User: The target is a DUF1801 domain-containing protein from Bacteroidota: MASSKPQTIDDYMAAFPQSTQQAMQVVRDTIHSALPGLEETISYAIPAFKSKGKCLVYFAGYKTHVGMYPVPTAHPALSKAYEGYKTSGKGAVQFPLNKKMPVALIKKTVKLMYVEQLQKLKG
The starting binder is a nanobody: QVQLQESGGGLVQAGGSLRLSCAASGHIDDVSAMGWFRQAPGKEREFVGAIGLLPGSTSYADSVKDRFTISRDNAKNTVYLEMNNLKPEDTAVYYCAAGWTNSDYFDDPSDINYWGQGTQVTVSS

Co-folded model of the target and the binder:
Amino acid sequence: MASSKPQTIDDYMAAFPQSTQQAMQVVRDTIHSALPGLEETISYAIPAFKSKGKCLVYFAGYKTHVGMYPVPTAHPALSKAYEGYKTSGKGAVQFPLNKKMPVALIKKTVKLMYVEQLQKLKG
Amino acid sequence: QVQLQESGGGLVQAGGSLRLSCAASGHIDDVSAMGWFRQAPGKEREFVGAIGLLPGSTSYADSVKDRFTISRDNAKNTVYLEMNNLKPEDTAVYYCAAGWTNSDYFDDPSDINYWGQGTQVTVSS
Repeated sequence: MASSKPQTIDDYMAAFPQSTQQAMQVVRDTIHSALPGLEETISYAIPAFKSKGKCLVYFAGYKTHVGMYPVPTAHPALSKAYEGYKTSGKGAVQFPLNKKMPVALIKKTVKLMYVEQLQKLKG
Repeated sequence: QVQLQESGGGLVQAGGSLRLSCAASGHIDDVSAMGWFRQAPGKEREFVGAIGLLPGSTSYADSVKDRFTISRDNAKNTVYLEMNNLKPEDTAVYYCAAGWTNSDYFDDPSDINYWGQGTQVTVSS
């Protein structure tokens, strides 16, 4: 547990067990790979990525999973792929630590989230 | 800095219900979770339950899991504790808590960064 509010994603992850850090690092790297140029930040004391001054996606470490949100799991392009994952009504997806992080799905997901964010900005 | 203000405490008969509120103000985006602890006379402060601010996942102490519910009103930065089927052993001062850790890790009072002043709940038999 961090003794002070985390200032960076590295600070945040260092407070977790090594296996959780490794899983979170995969998620972090995958997001950067999918969307080069996103800015890292900390919001609500958890990792986030910003695009155009707004937080696009968050991830966080839990005892048994890595969480990512706000994933549009009901979107037709994503809904079947996410049937095998625990989700919440607010688009919080749980990636179990006892399974490999689904790199291809994460990439597809965050690219879709980015496109949707751009559409909202155009209004 | 986050300030926490509890309300809703009082006297209730066993089997009854009560709803506590905790209003948060200040830099609320500095914390990851909010929750509740309680302290009965002569006992240590103990975890009751927590809710993550992003996402709204919840966690509860085993003694209250089927009777208490935590929820949040994001528009008001307010967390609620709905207490049902109250028992005399639920009598305590209830403290709102907030911190940098998520709801899975909220059960240790030494990890809490902000505390409210507490509100008394008394359950008569």
Where do they meet?

Expert: Numbering each chain sequentially, the binder's CDR1 lies against target K5 and Y44, and CDR2 against target Y44, Y58 and Y69. CDR3 reaches the target's N-terminus, F16 and the loop carrying Y62 and K63. All structures and outcomes here come from computation, with no experimental test.

User: Taking this binder as the baseline, what does Y to F at position 105 do?

Expert: Computed binding is essentially unchanged, so the baseline stays. Either ring in this CDR3 position rests against target F16, Y62 and K63, suggesting that the hydroxyl adds little.

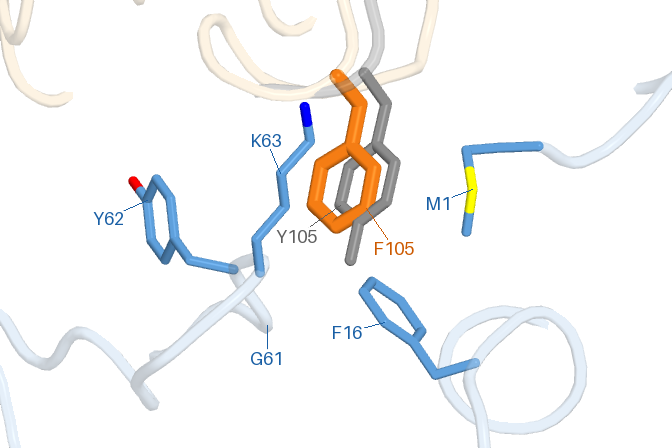
Y to F at position 105 near target F16, Y62 and K63, with the old side chain gray, the new one orange and target residues blue. Only one of the repeated predictions is pictured each time, with dashes for its possible hydrogen bonds; some don't hold up in repeat predictions, and the text doesn't count them.

User: And D to Y at position 30?

Expert: Predicted affinity falls sharply, and the swap is dropped. In CDR1, D30 forms a salt bridge with target K5, which a bulky, neutral tyrosine cannot do. The variant has no reliable modelled pose, so blaming the lost charge is an inference.

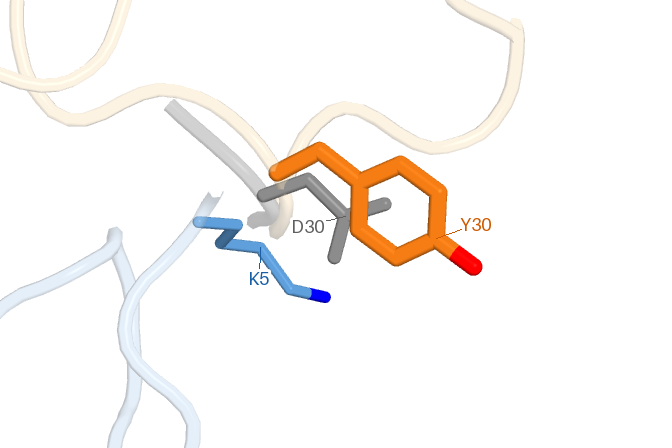
Y in place of D at position 30, laid onto the earlier design's pose beside target K5.

User: What about S to V at position 32?

Expert: This variant is expected to be a much weaker binder, so serine stays. S32, in CDR1, only grazes target Y44, A45 and I46. Branched valine may need more room than is available, but the variant's placement is too uncertain to tell.

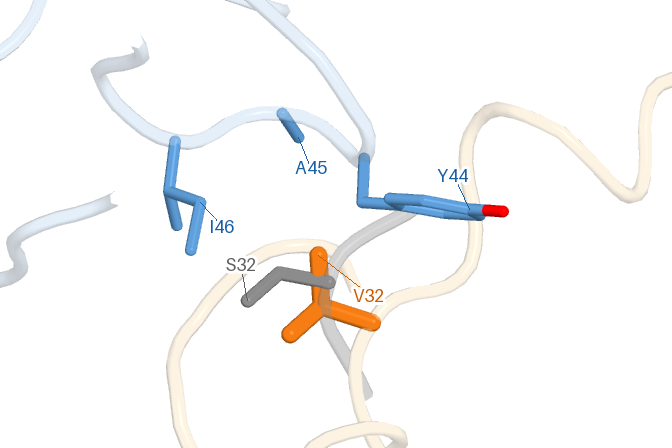
S to V at position 32, with target Y44, A45 and I46.

User: How does S to D at position 57 fare?

Expert: Predicted affinity rises, making this the new baseline. S57 in CDR2 has no lasting contact, and aspartate just brushes target Y62, S88 and G89. The benefit may come from the loop resettling: binder L54 gains target I46, and binder P55 forms a backbone hydrogen bond with target K90. In exchange, L54 loses its backbone bond to target Y69, and P55 leaves target A92.

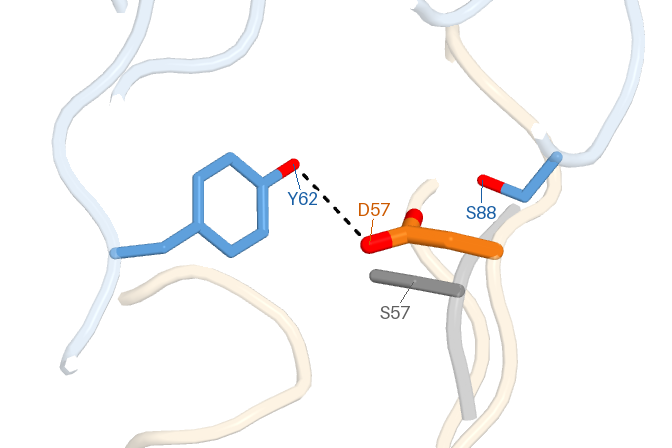
S to D at position 57, with target Y62 and S88.

User: On that baseline, what does Y to F at position 105 give?

Expert: The predicted effect is again neutral, and tyrosine is kept. Phenylalanine holds the same target contacts and adds M1, while binder L54 slips off target I46. The hydroxyl still looks dispensable.

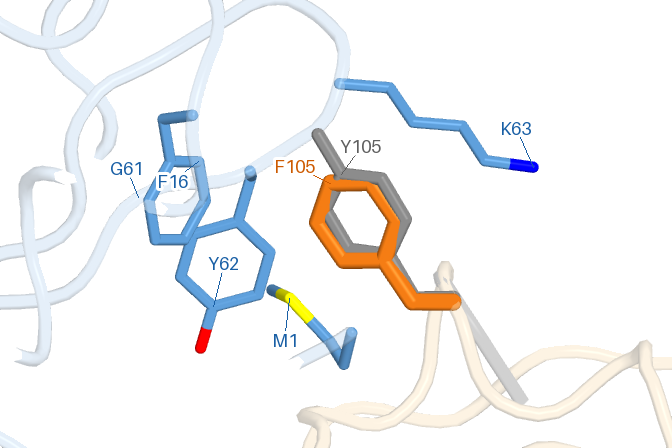
Y to F at position 105, with target M1, F16, Y62 and K63.

User: What happens with L to W at position 54?

Expert: Computed binding goes down, so the swap is set aside. Leucine nestles among target Y44, I46, Y58 and Y69. Tryptophan keeps Y58 and Y69 and reaches P70, but gives up Y44 and I46. Binder P55 regains target A92, while binder D29 stops packing against target Y44. The large ring probably fits this hydrophobic patch less well.

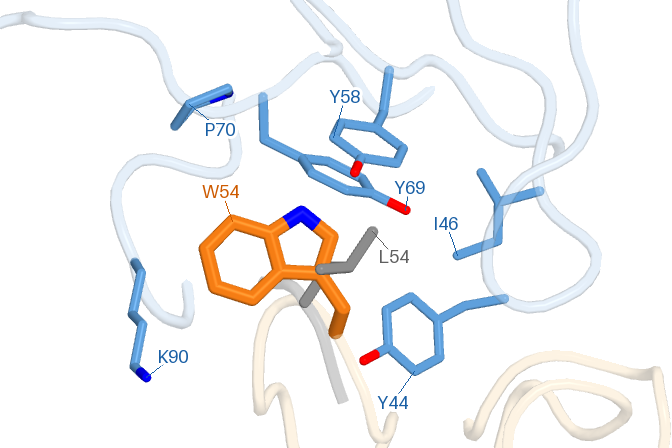
L to W at position 54, with target Y44, I46, Y58, Y69 and P70.

User: And W to K at position 100?

Expert: This is predicted to destabilize the complex, and tryptophan stays. In CDR3, W100 lies across target S3, S4, K5 and A45, whereas lysine retains only S3 and S4. Binder P55 also loses its bond to target K90. A thin, positive side chain likely covers this surface poorly and may be repelled by target K5.

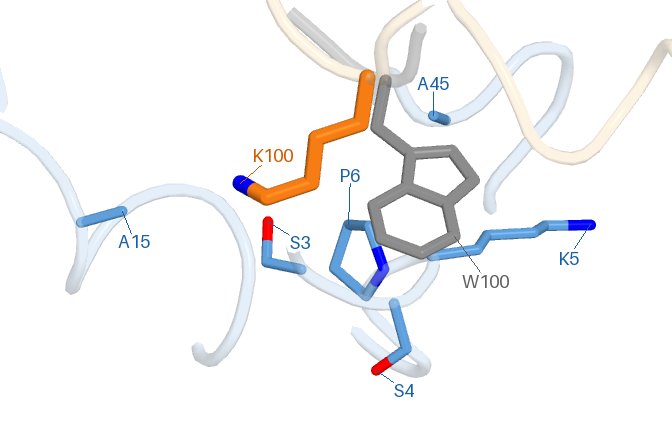
W to K at position 100, with target S3, S4, K5 and A45.

User: What about G to E at position 52?

Expert: The variant is expected to be a stronger binder and becomes the baseline. Glycine in this CDR2 position makes no consistent contact, but glutamate reaches target Y62, packing against it and hydrogen bonding to it. A carboxylate is a natural partner for a tyrosine hydroxyl. Binder D57 also gains hydrogen bonds to target S88 and the backbone of G89.

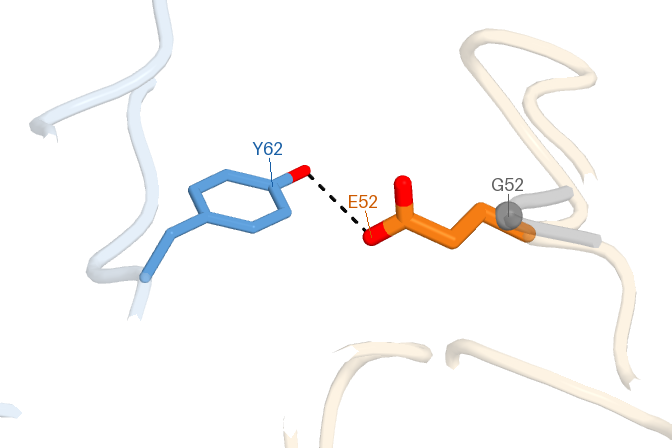
G to E at position 52, with target Y62.

User: How does D to E at position 30 compare?

Expert: Predicted affinity holds about level, so aspartate remains. In this baseline D30 touches target K5 without a salt bridge. The longer glutamate restores the bridge, while binder D57 stops packing against target S88. Either acid seems acceptable.

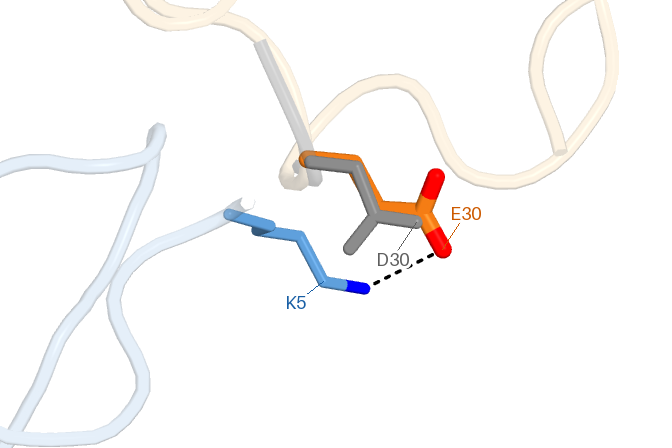
D to E at position 30, with target K5.

User: What about L to I at position 54 together with N to V at position 102?

Expert: Computed binding goes up, and both swaps enter the baseline. Isoleucine keeps leucine's contacts with target Y44, I46, Y58 and Y69. In CDR3, valine still leans on target Y62 but lacks asparagine's hydrogen bond to the backbone of target G61. Binder P55 trades its bond to target K90 for contact with A92, and binder D57 loosens its hold on target S88 and G89. These contacts don't explain the gain, and neither swap can be credited alone.

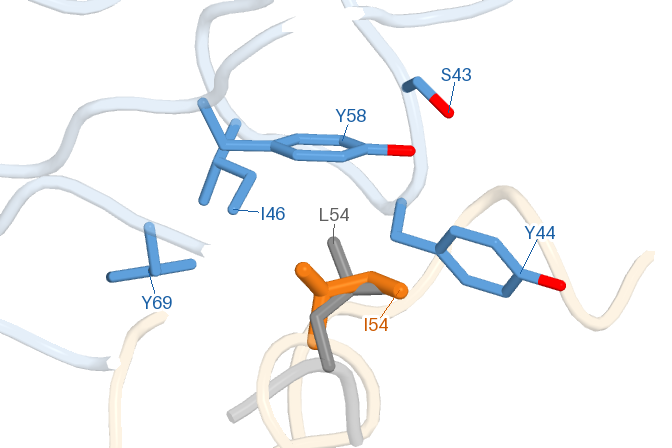
L to I at position 54, with target Y44, I46, Y58 and Y69.

User: And S to N at position 32?

Expert: The predicted effect is negative, so the baseline stands. Asparagine presses on target I46, which serine only skims, and binder D111 loses target M1. Since both valine and asparagine do worse, this spot probably prefers a very small side chain.

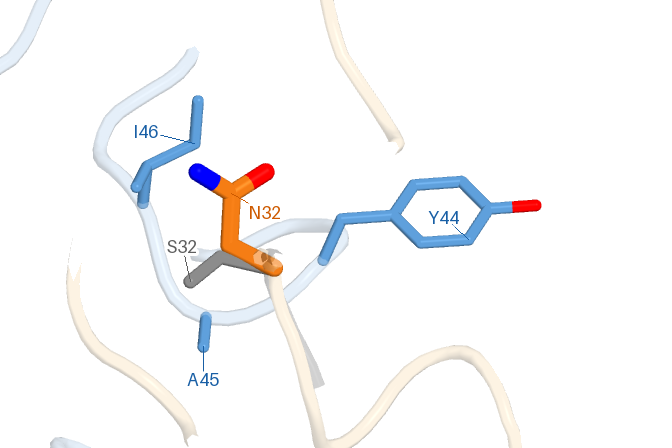
S to N at position 32, with target Y44, A45 and I46.

User: What comes of E to Y at position 52 with Y to I at position 105?

Expert: The pair is predicted to destabilize the complex severely and is discarded. Neither new residue keeps a stable contact, so the E52 bond to target Y62 and the Y105 packing against target M1, F16, Y62 and K63 both vanish. Binder V102 shifts from target Y62 to F16, and binder D29 picks up target K5 and A45. The binder seems to lose its grip around Y62, though the blame cannot be divided between the swaps.

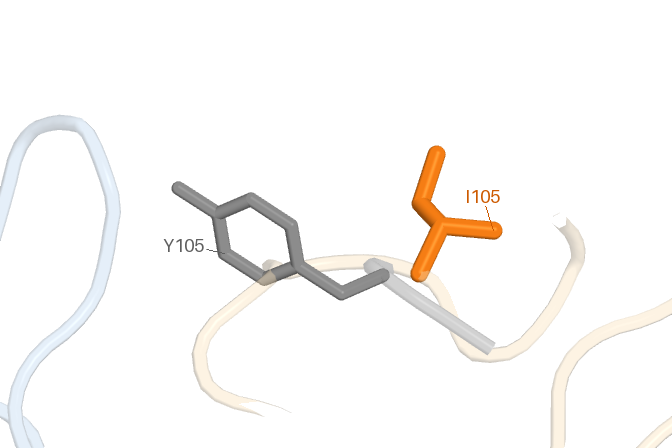
Y to I at position 105, with the old binder laid onto the new pose and no target residue near enough to draw.

User: How about I to L at position 54 with V to K at position 102?

Expert: Computed binding drops steeply, and neither swap is kept. Leucine loses target I46. Lysine keeps target Y62, adds A60 and hydrogen bonds to Y69, while binder W100 shifts along the target's N-terminus. Leucine serves in earlier baselines, so the likelier cause is the cost of tucking a charge among these target residues, though this comparison doesn't separate the swaps.

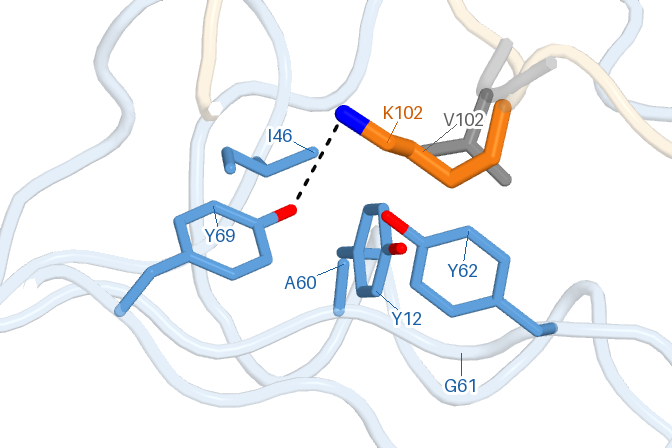
V to K at position 102, with target A60, G61, Y62 and Y69.

User: What does P to L at position 55 do?

Expert: It is expected to give a far weaker binder, so proline stays. Leucine keeps proline's contacts with target Y69 and A92 and adds P70, K90 and G91, while binder G56 gains a backbone hydrogen bond to target K90. The extra contacts don't account for the loss. Proline's rigidity may be what holds CDR2 in shape.

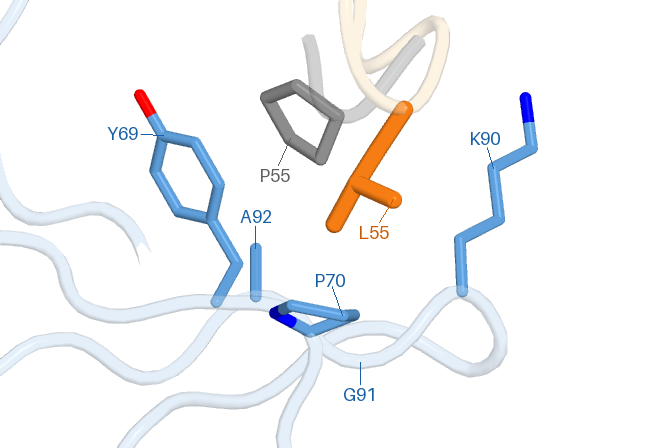
P to L at position 55, with target Y69, P70, K90, G91 and A92.

User: And V to S at position 31?

Expert: Predicted affinity falls, and valine is retained. Both residues make only glancing contact with target Y44 and A45, and the one loss is binder P55 leaving target A92. Valine may support the binder's own loops, but the contacts leave this open.

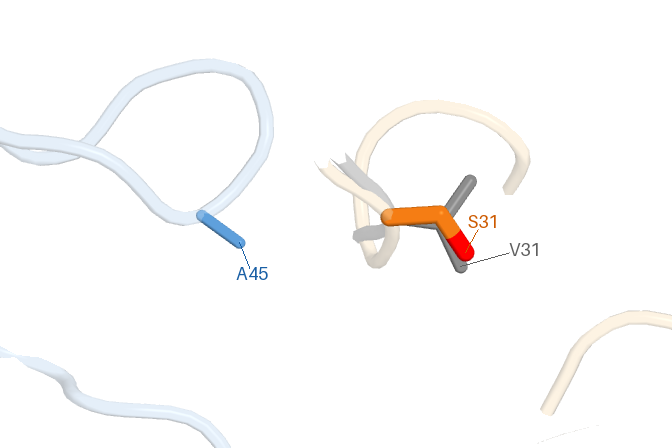
V to S at position 31, with target A45.

User: Which design comes out best overall?

Expert: It combines G to E at position 52, L to I at position 54, S to D at position 57 and N to V at position 102. It has a confidently modelled interface and is expected to be a much stronger binder than the starting design.
Its sequence is: QVQLQESGGGLVQAGGSLRLSCAASGHIDDVSAMGWFRQAPGKEREFVGAIELIPGDTSYADSVKDRFTISRDNAKNTVYLEMNNLKPEDTAVYYCAAGWTVSDYFDDPSDINYWGQGTQVTVSS

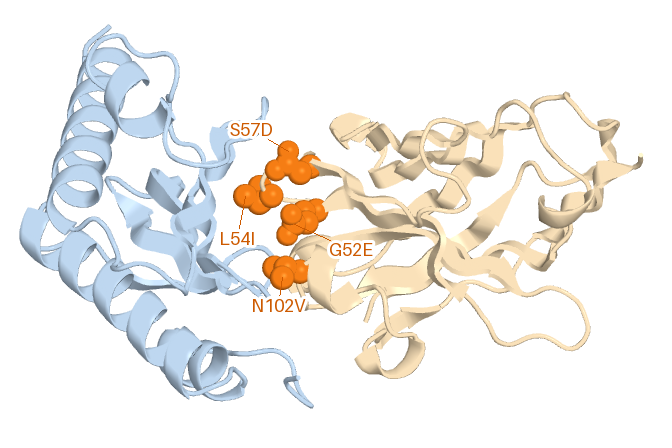
The whole final complex, with the target pale blue, the binder pale orange and side chains that differ from the start as orange spheres.

User: So what does this target want from a binder?

Expert: The predictions favor a mid-sized aliphatic residue at binder position 54, set among target Y44, I46, Y58 and Y69, with proline at 55. They favor acids at binder positions 30, 52 and 57, facing target K5, Y62 and S88 respectively. In CDR3, they favor tryptophan at 100 against the target's N-terminus, and tyrosine or phenylalanine at 105 against target F16, Y62 and K63. Valine at 102 works alongside isoleucine at 54, and binder D104 and D107 engage target K63, though neither acid is varied.

They argue against tyrosine at binder position 30, serine at 31, enlarging the serine at 32, tryptophan at 54, leucine at 55 and lysine at 100 or, less certainly, 102. Giving up E52 and the ring at 105 together is also costly, and extra contacts alone are no guarantee of better predicted binding.